# Mutating a minibinder against cyclic pyranopterin monophosphate synthase

The starting design is a 70-residue helical minibinder aimed at cyclic pyranopterin monophosphate synthase.

Target sequence: MLSSSSRRCKEDVGEGKEKRRVQLTHVSDTGSAHMVSISEKPVTSRIATAACTVRFSNKTAVSLIRENQMKKGDVLGVARIAGIMAAKRTADLIPLCHPIAISHVTIDLGPGGKGDTIQIRATVACDGKTGVEMEAMTAASTAALTVYDMCKAVDKGMVIDGVRVVLKDGGKSGRWERD

Starting design: MKDYEKMSVFELYKLAQKIVNSPGFKSPVDEKTVEQIKEMAIQLAKENDKPILRLILEEVEEMAKNRKKQ

Here is the predicted structure of the unmutated complex.
Amino acid sequence: MLSSSSRRCKEDVGEGKEKRRVQLTHVSDTGSAHMVSISEKPVTSRIATAACTVRFSNKTAVSLIRENQMKKGDVLGVARIAGIMAAKRTADLIPLCHPIAISHVTIDLGPGGKGDTIQIRATVACDGKTGVEMEAMTAASTAALTVYDMCKAVDKGMVIDGVRVVLKDGGKSGRWERD
Amino acid sequence: MKDYEKMSVFELYKLAQKIVNSPGFKSPVDEKTVEQIKEMAIQLAKENDKPILRLILEEVEEMAKNRKKQ
């Protein structure tokens, strides 16, 4: 069983300081590598938005979604729930991601363009020491998978594509947006 | 009118149970999905995850409202 304190202190040799450590200590007077501890990153408000698209092979499923007539129920509502939970569960899926106490998730999704897509945007926020772009991408992707699952009886040719980060802010490098 | 942000995790969990079990509740999703959402709420309460539990409750309530717009 891995210790829950395996928060690896990273080596930050580039800045010429003792930056490596796995944190398991509650003793603030110990900065030593032997009782491994300490991240040097500040706790800040962090936000990220990811996007993706579910492309349908025809307009039938999107029309049914608009009218809330899919047999499995409210596709967009279930997809939002799935995305919210996926953001929370990202560390269970992506082995090197740490669990994060997420403060907010917004999943925006709805018909796009020519009525043959569902456009998805997932925004995740936390107060923490690392960005939330993985949580945002996991949320958007899982919402898309949920749309696929609920619509597959009506459209066998759906493609999920375009999973990408479109906004990241709150880290030391500042705000980044995709053009 | 509910103010979810002022409720404790225990109150939010009990509210989720009350909404789903109320007389006349018409589920916006099938029964299997309702059970999965109940399991999510129970686990979130055990983990004391108030922000996520509130978001799940808000979504369930919104879906129920949208079903009534038939």
């Amino acid at each position: 069983m891995l210790s829950s304190s395996s928060r690896r202190c990273k080596e930050d040799v580039g800045e010429g300081k003792e930056k490596r450590r796995v944190q398991l200590t509650h003793v603030s007077d110990t900065g030593s590598a032997h009782m491994v501890s300490i991240s040097e990153k500040p706790v800040t408000s962090r936000i990220a938005t990811a996007a993706c698209t579910v492309r349908f092979s025809n307009k039938t499923a999107v029309s049914l979604i608009r009218e809330n007539q899919m047999k499995k129920g409210d596709v967009l509502g279930v997809a939002r729930i799935a995305g919210i939970m996926a953001a929370k569960r990202t560390a269970d899926l992506i082995p090197l991601c740490h669990p994060i106490a997420i403060s907010h998730v917004t999943i925006d999704l709805g018909p796009g363009g020519k009525g043959d897509t569902i456009q998805i945007r997932a925004t995740v926020a936390c107060d923490g020491k690392t960005g939330v772009e993985m949580e945002a991408m996991t949320a958007a992707s899982t919402a898309a998978l949920t749309v696929y699952d609920m619509c597959k009886a009506v459209d066998k040719g759906m493609v999920i594509d375009g999973v990408r980060v479109v906004l990241k802010d709150g880290g030391k490098s500042g705000r980044w947006e995709r053009d | 009118m509910k103010d979810y942000e002022k409720m404790s995790v225990f109150e939010l969990y009990k509210l989720a149970q009350k909404i789903v079990n109320s007389p006349g509740f018409k589920s916006p999703v099938d029964e299997k999905t309702v059970e999965q959402i109940k399991e999510m709420a129970i686990q979130l309460a055990k983990e004391n995850d108030k922000p996520i539990l509130r978001l799940i409750l808000e979504e369930v309530e919104e879906m129920a409202k949208n079903r009534k717009k038939q």

The binder lays its third and fourth helices against a target helix. Binder residues Ile37, Met40, Leu44, Ile52, Leu55 and Ile56 cover a hydrophobic patch centred on the target's Ile81, Ile84 and Met85. Around it, binder Glu47, Asp49 and Glu59 form salt bridges with the target's Arg80, Lys88 and Arg89.

All structures and outcomes here are computed predictions, and real binding may differ. Each candidate is built from and compared with the baseline, the best design so far. Mutations are always in the binder.

## Isoleucine 37 to leucine, proline 51 to methionine

With Leu37 and Met51, the candidate is predicted to bind more weakly. Leu37 keeps the contact with target Ile81, and Met51 rests against target Ile102, Ser103 and His104, where proline only grazed the first two. Binder Asp30 gains a backbone hydrogen bond to target Lys72. However, binder Ile52, Leu55 and Ile56 lose target Ile102, His104 and Ile84, respectively, which may outweigh the gains.

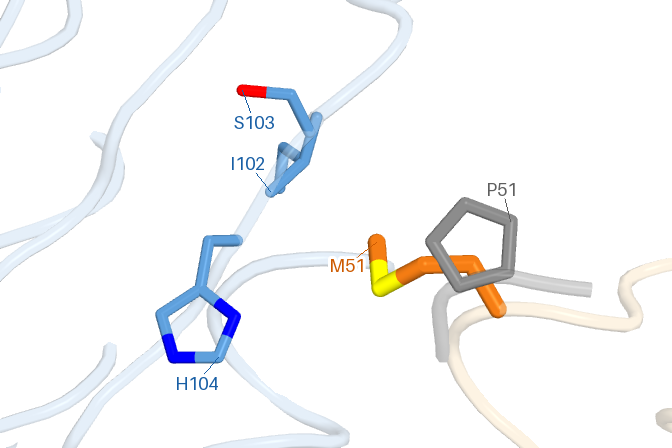
Proline 51 (gray) to methionine (orange), with target Ile102, Ser103 and His104 (blue). These views use one predicted model apiece and draw its polar contacts as dashes; the text goes by what most predictions agree on, which may be fewer bonds.

## Isoleucine 37 to valine, isoleucine 52 to threonine

Predicted binding is far weaker with Val37 and Thr52, and the binder can no longer be placed reliably. Ile37 touches target Ile81, while Ile52 sits among target Ile84, Lys88 and Ile102. Both replacements are smaller and threonine is polar, so poorer hydrophobic coverage is a plausible cause.

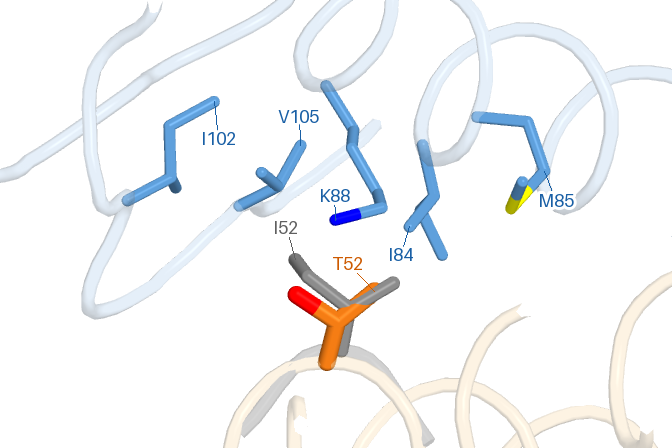
Isoleucine 52 to threonine, overlaid on the baseline pose, near target Ile84, Lys88 and Ile102.

## Valine 29 to alanine, glutamate 47 to tryptophan

The candidate carrying Ala29 and Trp47 scores far below the baseline. In its loop, Ala29 gives up valine's contact with target Val78 and only brushes Lys72 and Gly73. Trp47 lies against target Met85, Lys88 and Arg89 but cannot form glutamate's salt bridges. Binder Leu44, Ile52 and Ile56 also lose contacts, so the added bulk apparently fails to compensate.

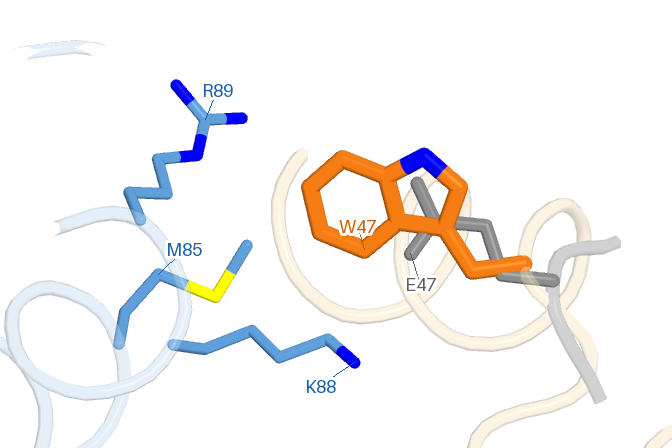
Glutamate 47 to tryptophan, with target Met85, Lys88 and Arg89.

## Arginine 54 to glutamine, isoleucine 56 to proline

Gln54 and Pro56 together are predicted to impair binding severely, leaving the pose uncertain. Arg54 hardly reaches target His104, whereas Ile56 contacts target Ile81, Ile84 and Met85. Proline is the likelier culprit, since it removes that central side chain and tends to break helices.

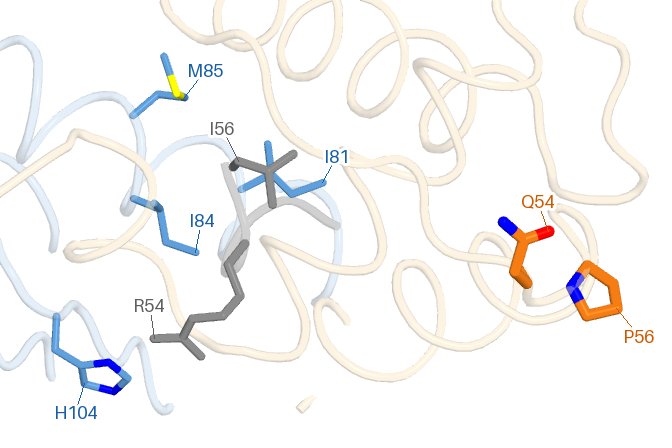
Isoleucine 56 to proline and arginine 54 to glutamine, overlaid on the baseline pose, with target Ile81, Ile84, Met85 and His104.

## Glutamine 43 to glutamate, glutamate 47 to aspartate

With Glu43 and Asp47, the candidate is predicted to bind more tightly and becomes the baseline. Gln43 only skims target Arg89, but Glu43 forms a salt bridge with it. The shorter Asp47 keeps target Lys88 and releases Arg89. Giving each basic residue its own acidic partner may help, even though binder Ile52 loses touch with target Ile84 and Lys88.

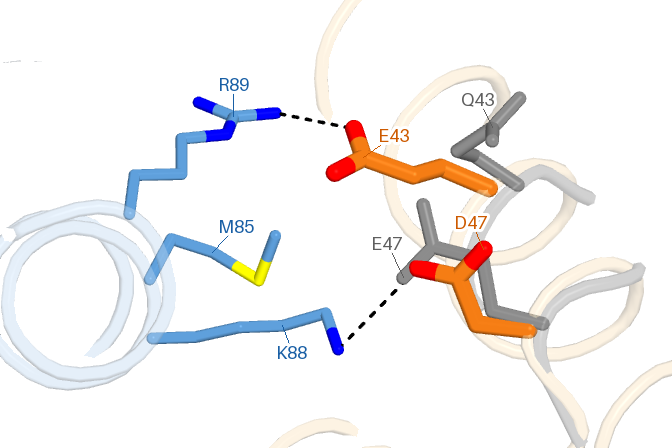
Glutamine 43 to glutamate and glutamate 47 to aspartate, with target Met85, Lys88 and Arg89.

## Methionine 40 to tyrosine, glutamate 59 to lysine

Introducing Tyr40 and Lys59 is predicted to be very harmful, and no dependable pose emerges. Flexible Met40 fits against target Ile81 and Met85, where a rigid ring might crowd. Glu59 touches target Ile81 and pairs with Arg80, which lysine would be expected to repel.

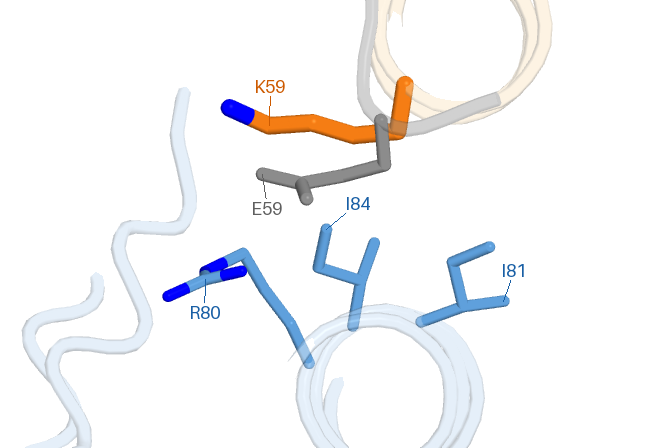
Glutamate 59 to lysine, with target Arg80, Ile81 and Ile84.

## Glutamate 59 to lysine

Lys59 alone also scores far below the baseline, again without a clear pose. The likely reason is that a positive charge replaces the salt bridge partner of target Arg80. This mutation suffices to account for the previous result, leaving the effect of Tyr40 unknown.

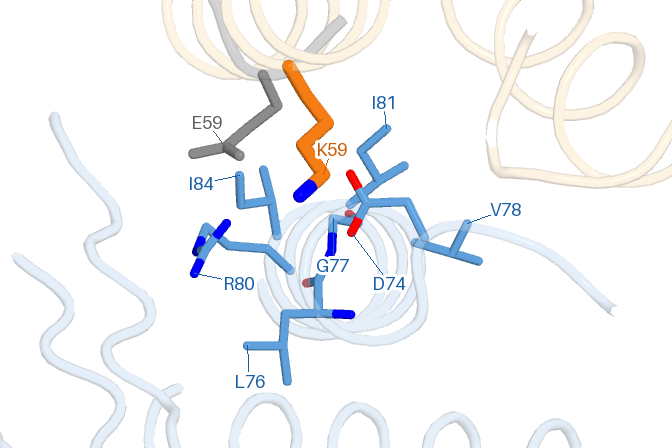
Glutamate 59 to lysine, overlaid on the baseline pose, near target Arg80, Ile81 and Ile84.

## Lysine 68 to arginine

Arg68 is predicted to be harmless, with binding about unchanged, and the baseline keeps lysine. Both side chains are positive, and neither consistently touches the target from this loop near the binder's end.

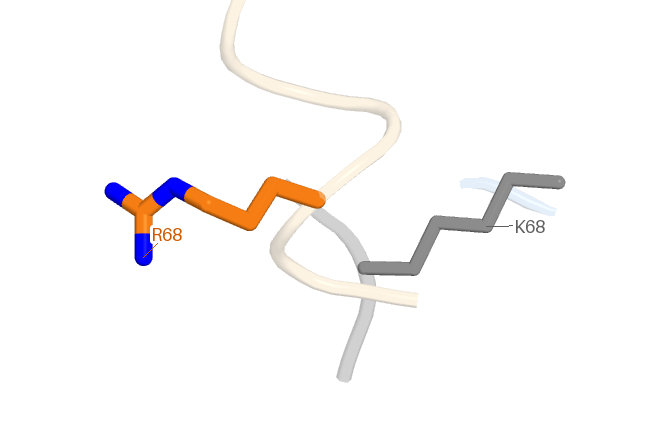
Lysine 68 to arginine, with the baseline overlaid on the new pose and no target residue close enough to show.

## Proline 28 to alanine, isoleucine 52 to alanine

Alanine at both 28 and 52 makes predicted binding far weaker and the placement unreliable. Pro28 hydrogen-bonds to target Asp74 through its backbone, which alanine could also do. Ile52 contacts target Ile102 through a side chain that alanine largely removes, making that mutation the more suspect.

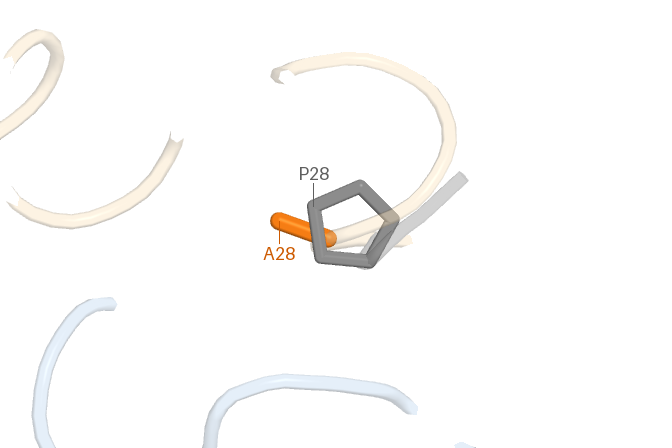
Proline 28 to alanine, with no target residue close enough to show.

## Aspartate 49 to tryptophan, glutamate 59 to glutamine

The candidate with Trp49 and Gln59 is predicted to bind far more weakly, and its position is unresolved. Asp49 pairs with target Lys88 and Glu59 with target Arg80. Neither replacement is charged, so losing salt bridges on both sides of the patch may be responsible.

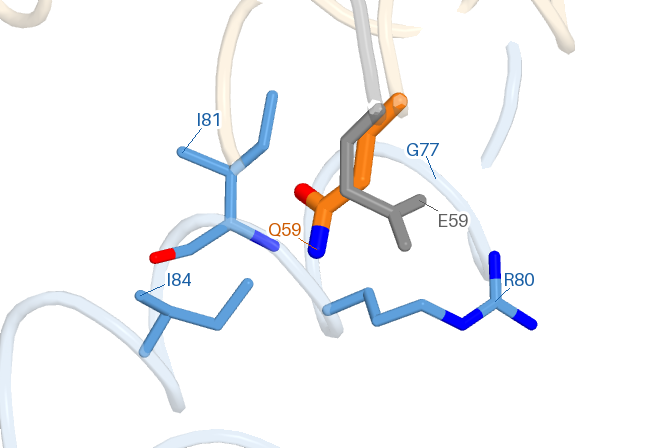
Glutamate 59 to glutamine, overlaid on the baseline pose, with target Gly77, Arg80, Ile81 and Ile84.

## Leucine 44 to asparagine, leucine 55 to glutamine

Asn44 with Gln55 is predicted to impair binding greatly, giving no trustworthy pose. Leu44 lies against target Met85 and Lys88, and Leu55 against target Ile84, His104 and Val105. Polar amides probably suit these sites poorly, because burying them costs hydrogen bonds to water.

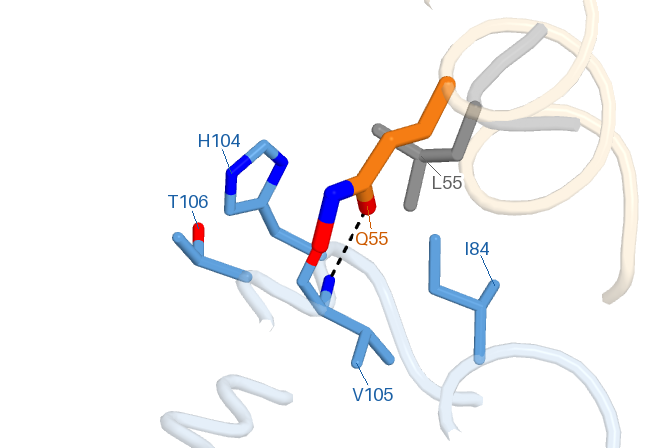
Leucine 55 to glutamine, with target Ile84, His104, Val105 and Thr106.

## Alanine 41 to phenylalanine

Phe41 is predicted to be helpful and is carried into the baseline. Neither residue at this third-helix position makes lasting contact with the target. Elsewhere, binder Ile52 regains target Ile84, while Pro28 loses its hydrogen bond to target Asp74. The ring may adjust how the binder's helices fit together, but the contacts do not establish a cause.

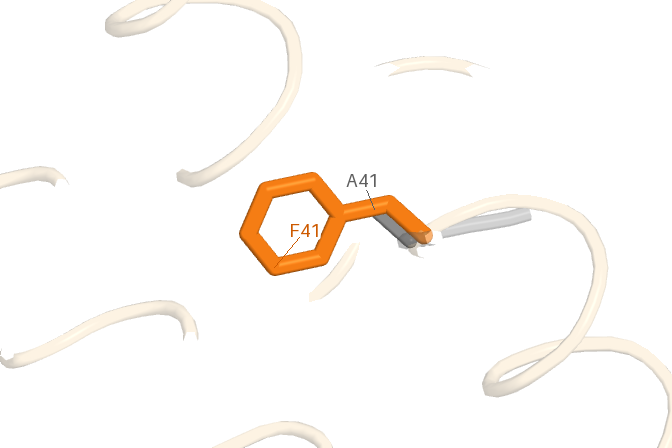
Alanine 41 to phenylalanine, with no target residue close enough to show.

## Proline 28 to alanine, aspartate 47 to glutamate

Predicted binding is stronger with Ala28 and Glu47, and both join the baseline. Ala28 restores the backbone hydrogen bond to target Asp74. The longer Glu47 reaches target Arg89 as well as Lys88, with Glu43 still in place. Binder Ile52 regains target Lys88, while Ile37 loses target Ile81 and Pro51 loses target Ser103.

Either mutation could supply the gain. Ala28 is tolerated here, which supports suspecting Ala52 in the earlier pair, although the baseline has since changed.

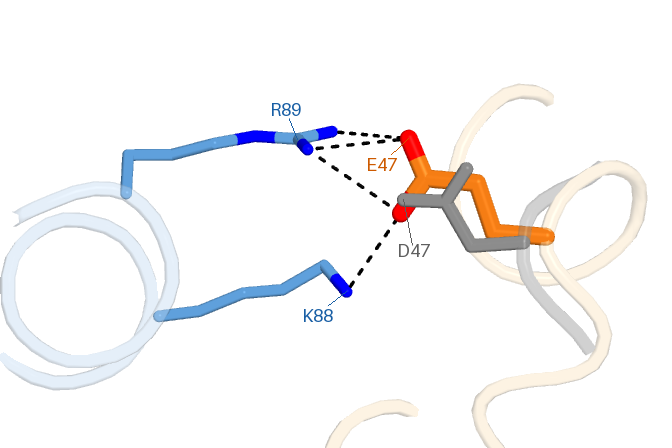
Aspartate 47 to glutamate, with target Lys88 and Arg89.

## Aspartate 30 to glutamine

Gln30 alone scores far below the baseline, with no convincing pose. Asp30 sits in a loop and only grazes target Lys72, too little contact to explain so large a drop. Its charge may attract that lysine, or its side chain may help shape the loop.

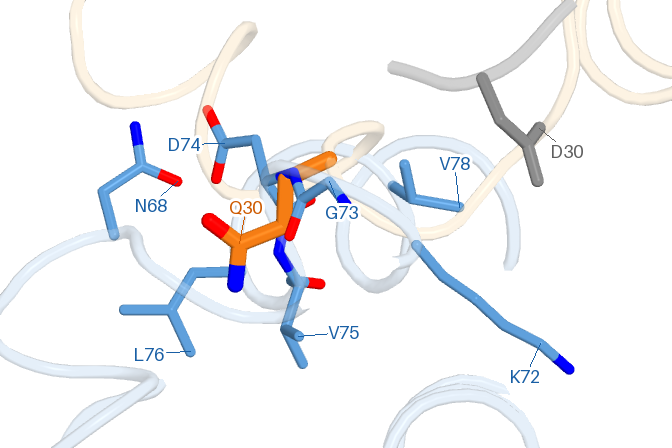
Aspartate 30 to glutamine, overlaid on the baseline pose, near target Lys72, Gly73 and Asp74.

## Isoleucine 52 to leucine, methionine 63 to lysine

With Leu52 and Lys63, the candidate is predicted to bind much more weakly and cannot be positioned with confidence. Ile52 fits among target Ile84, Lys88 and Ile102, and Met63 rests on target Asp74 and Gly77. Leucine stays hydrophobic but branches differently, while lysine brings charge to a closely fitted spot. Either could be at fault.

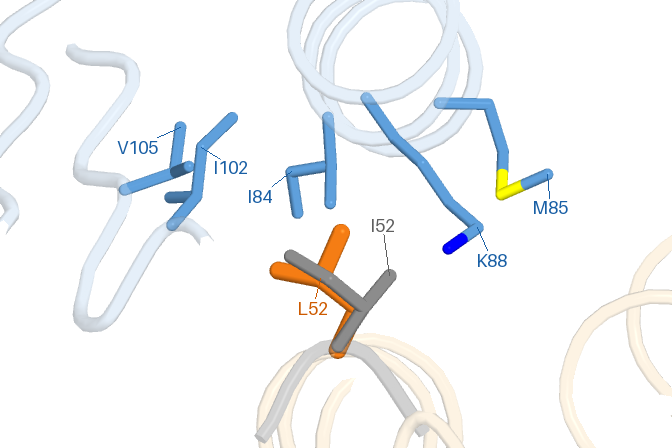
Isoleucine 52 to leucine, with target Ile84, Met85, Lys88, Ile102 and Val105.

## The final design

The best design differs from the start by proline 28 to alanine, alanine 41 to phenylalanine and glutamine 43 to glutamate, with position 47 back at glutamate. It is predicted to bind far more tightly than the start, through a confidently modelled interface.

Final sequence: MKDYEKMSVFELYKLAQKIVNSPGFKSAVDEKTVEQIKEMFIELAKENDKPILRLILEEVEEMAKNRKKQ

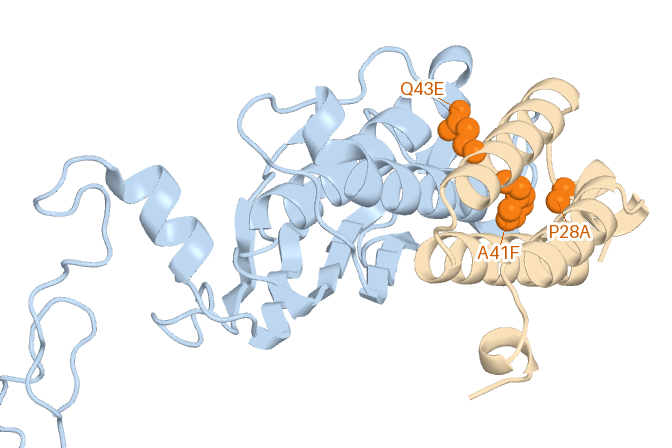
The final complex, with the target pale blue, the binder pale orange and side chains that differ from the start as orange spheres.

## What this target wants from a binder

The predictions favor a hydrophobic centre bordered by acids. Binder Met40, Leu44, Ile52, Leu55 and Ile56 cover the patch around target Ile81, Ile84 and Met85, while Thr33 and Met63 extend the contact toward target Val78 and Gly77. Every candidate replacing Ile52 fares far worse, though each carries a second mutation.

At the border, they favor Glu59 facing target Arg80, and Glu43, Glu47 and Asp49 facing target Lys88 and Arg89. They also favor keeping binder Asp30 and Phe41, despite little or no direct contact, and Ala28, whose backbone bonds to target Asp74.

The clearest predicted liabilities are lysine at 59 and glutamine at 30, each tested alone. Paired mutations also argue against smaller or polar residues in the centre, proline at 56, and tryptophan in place of the border acids.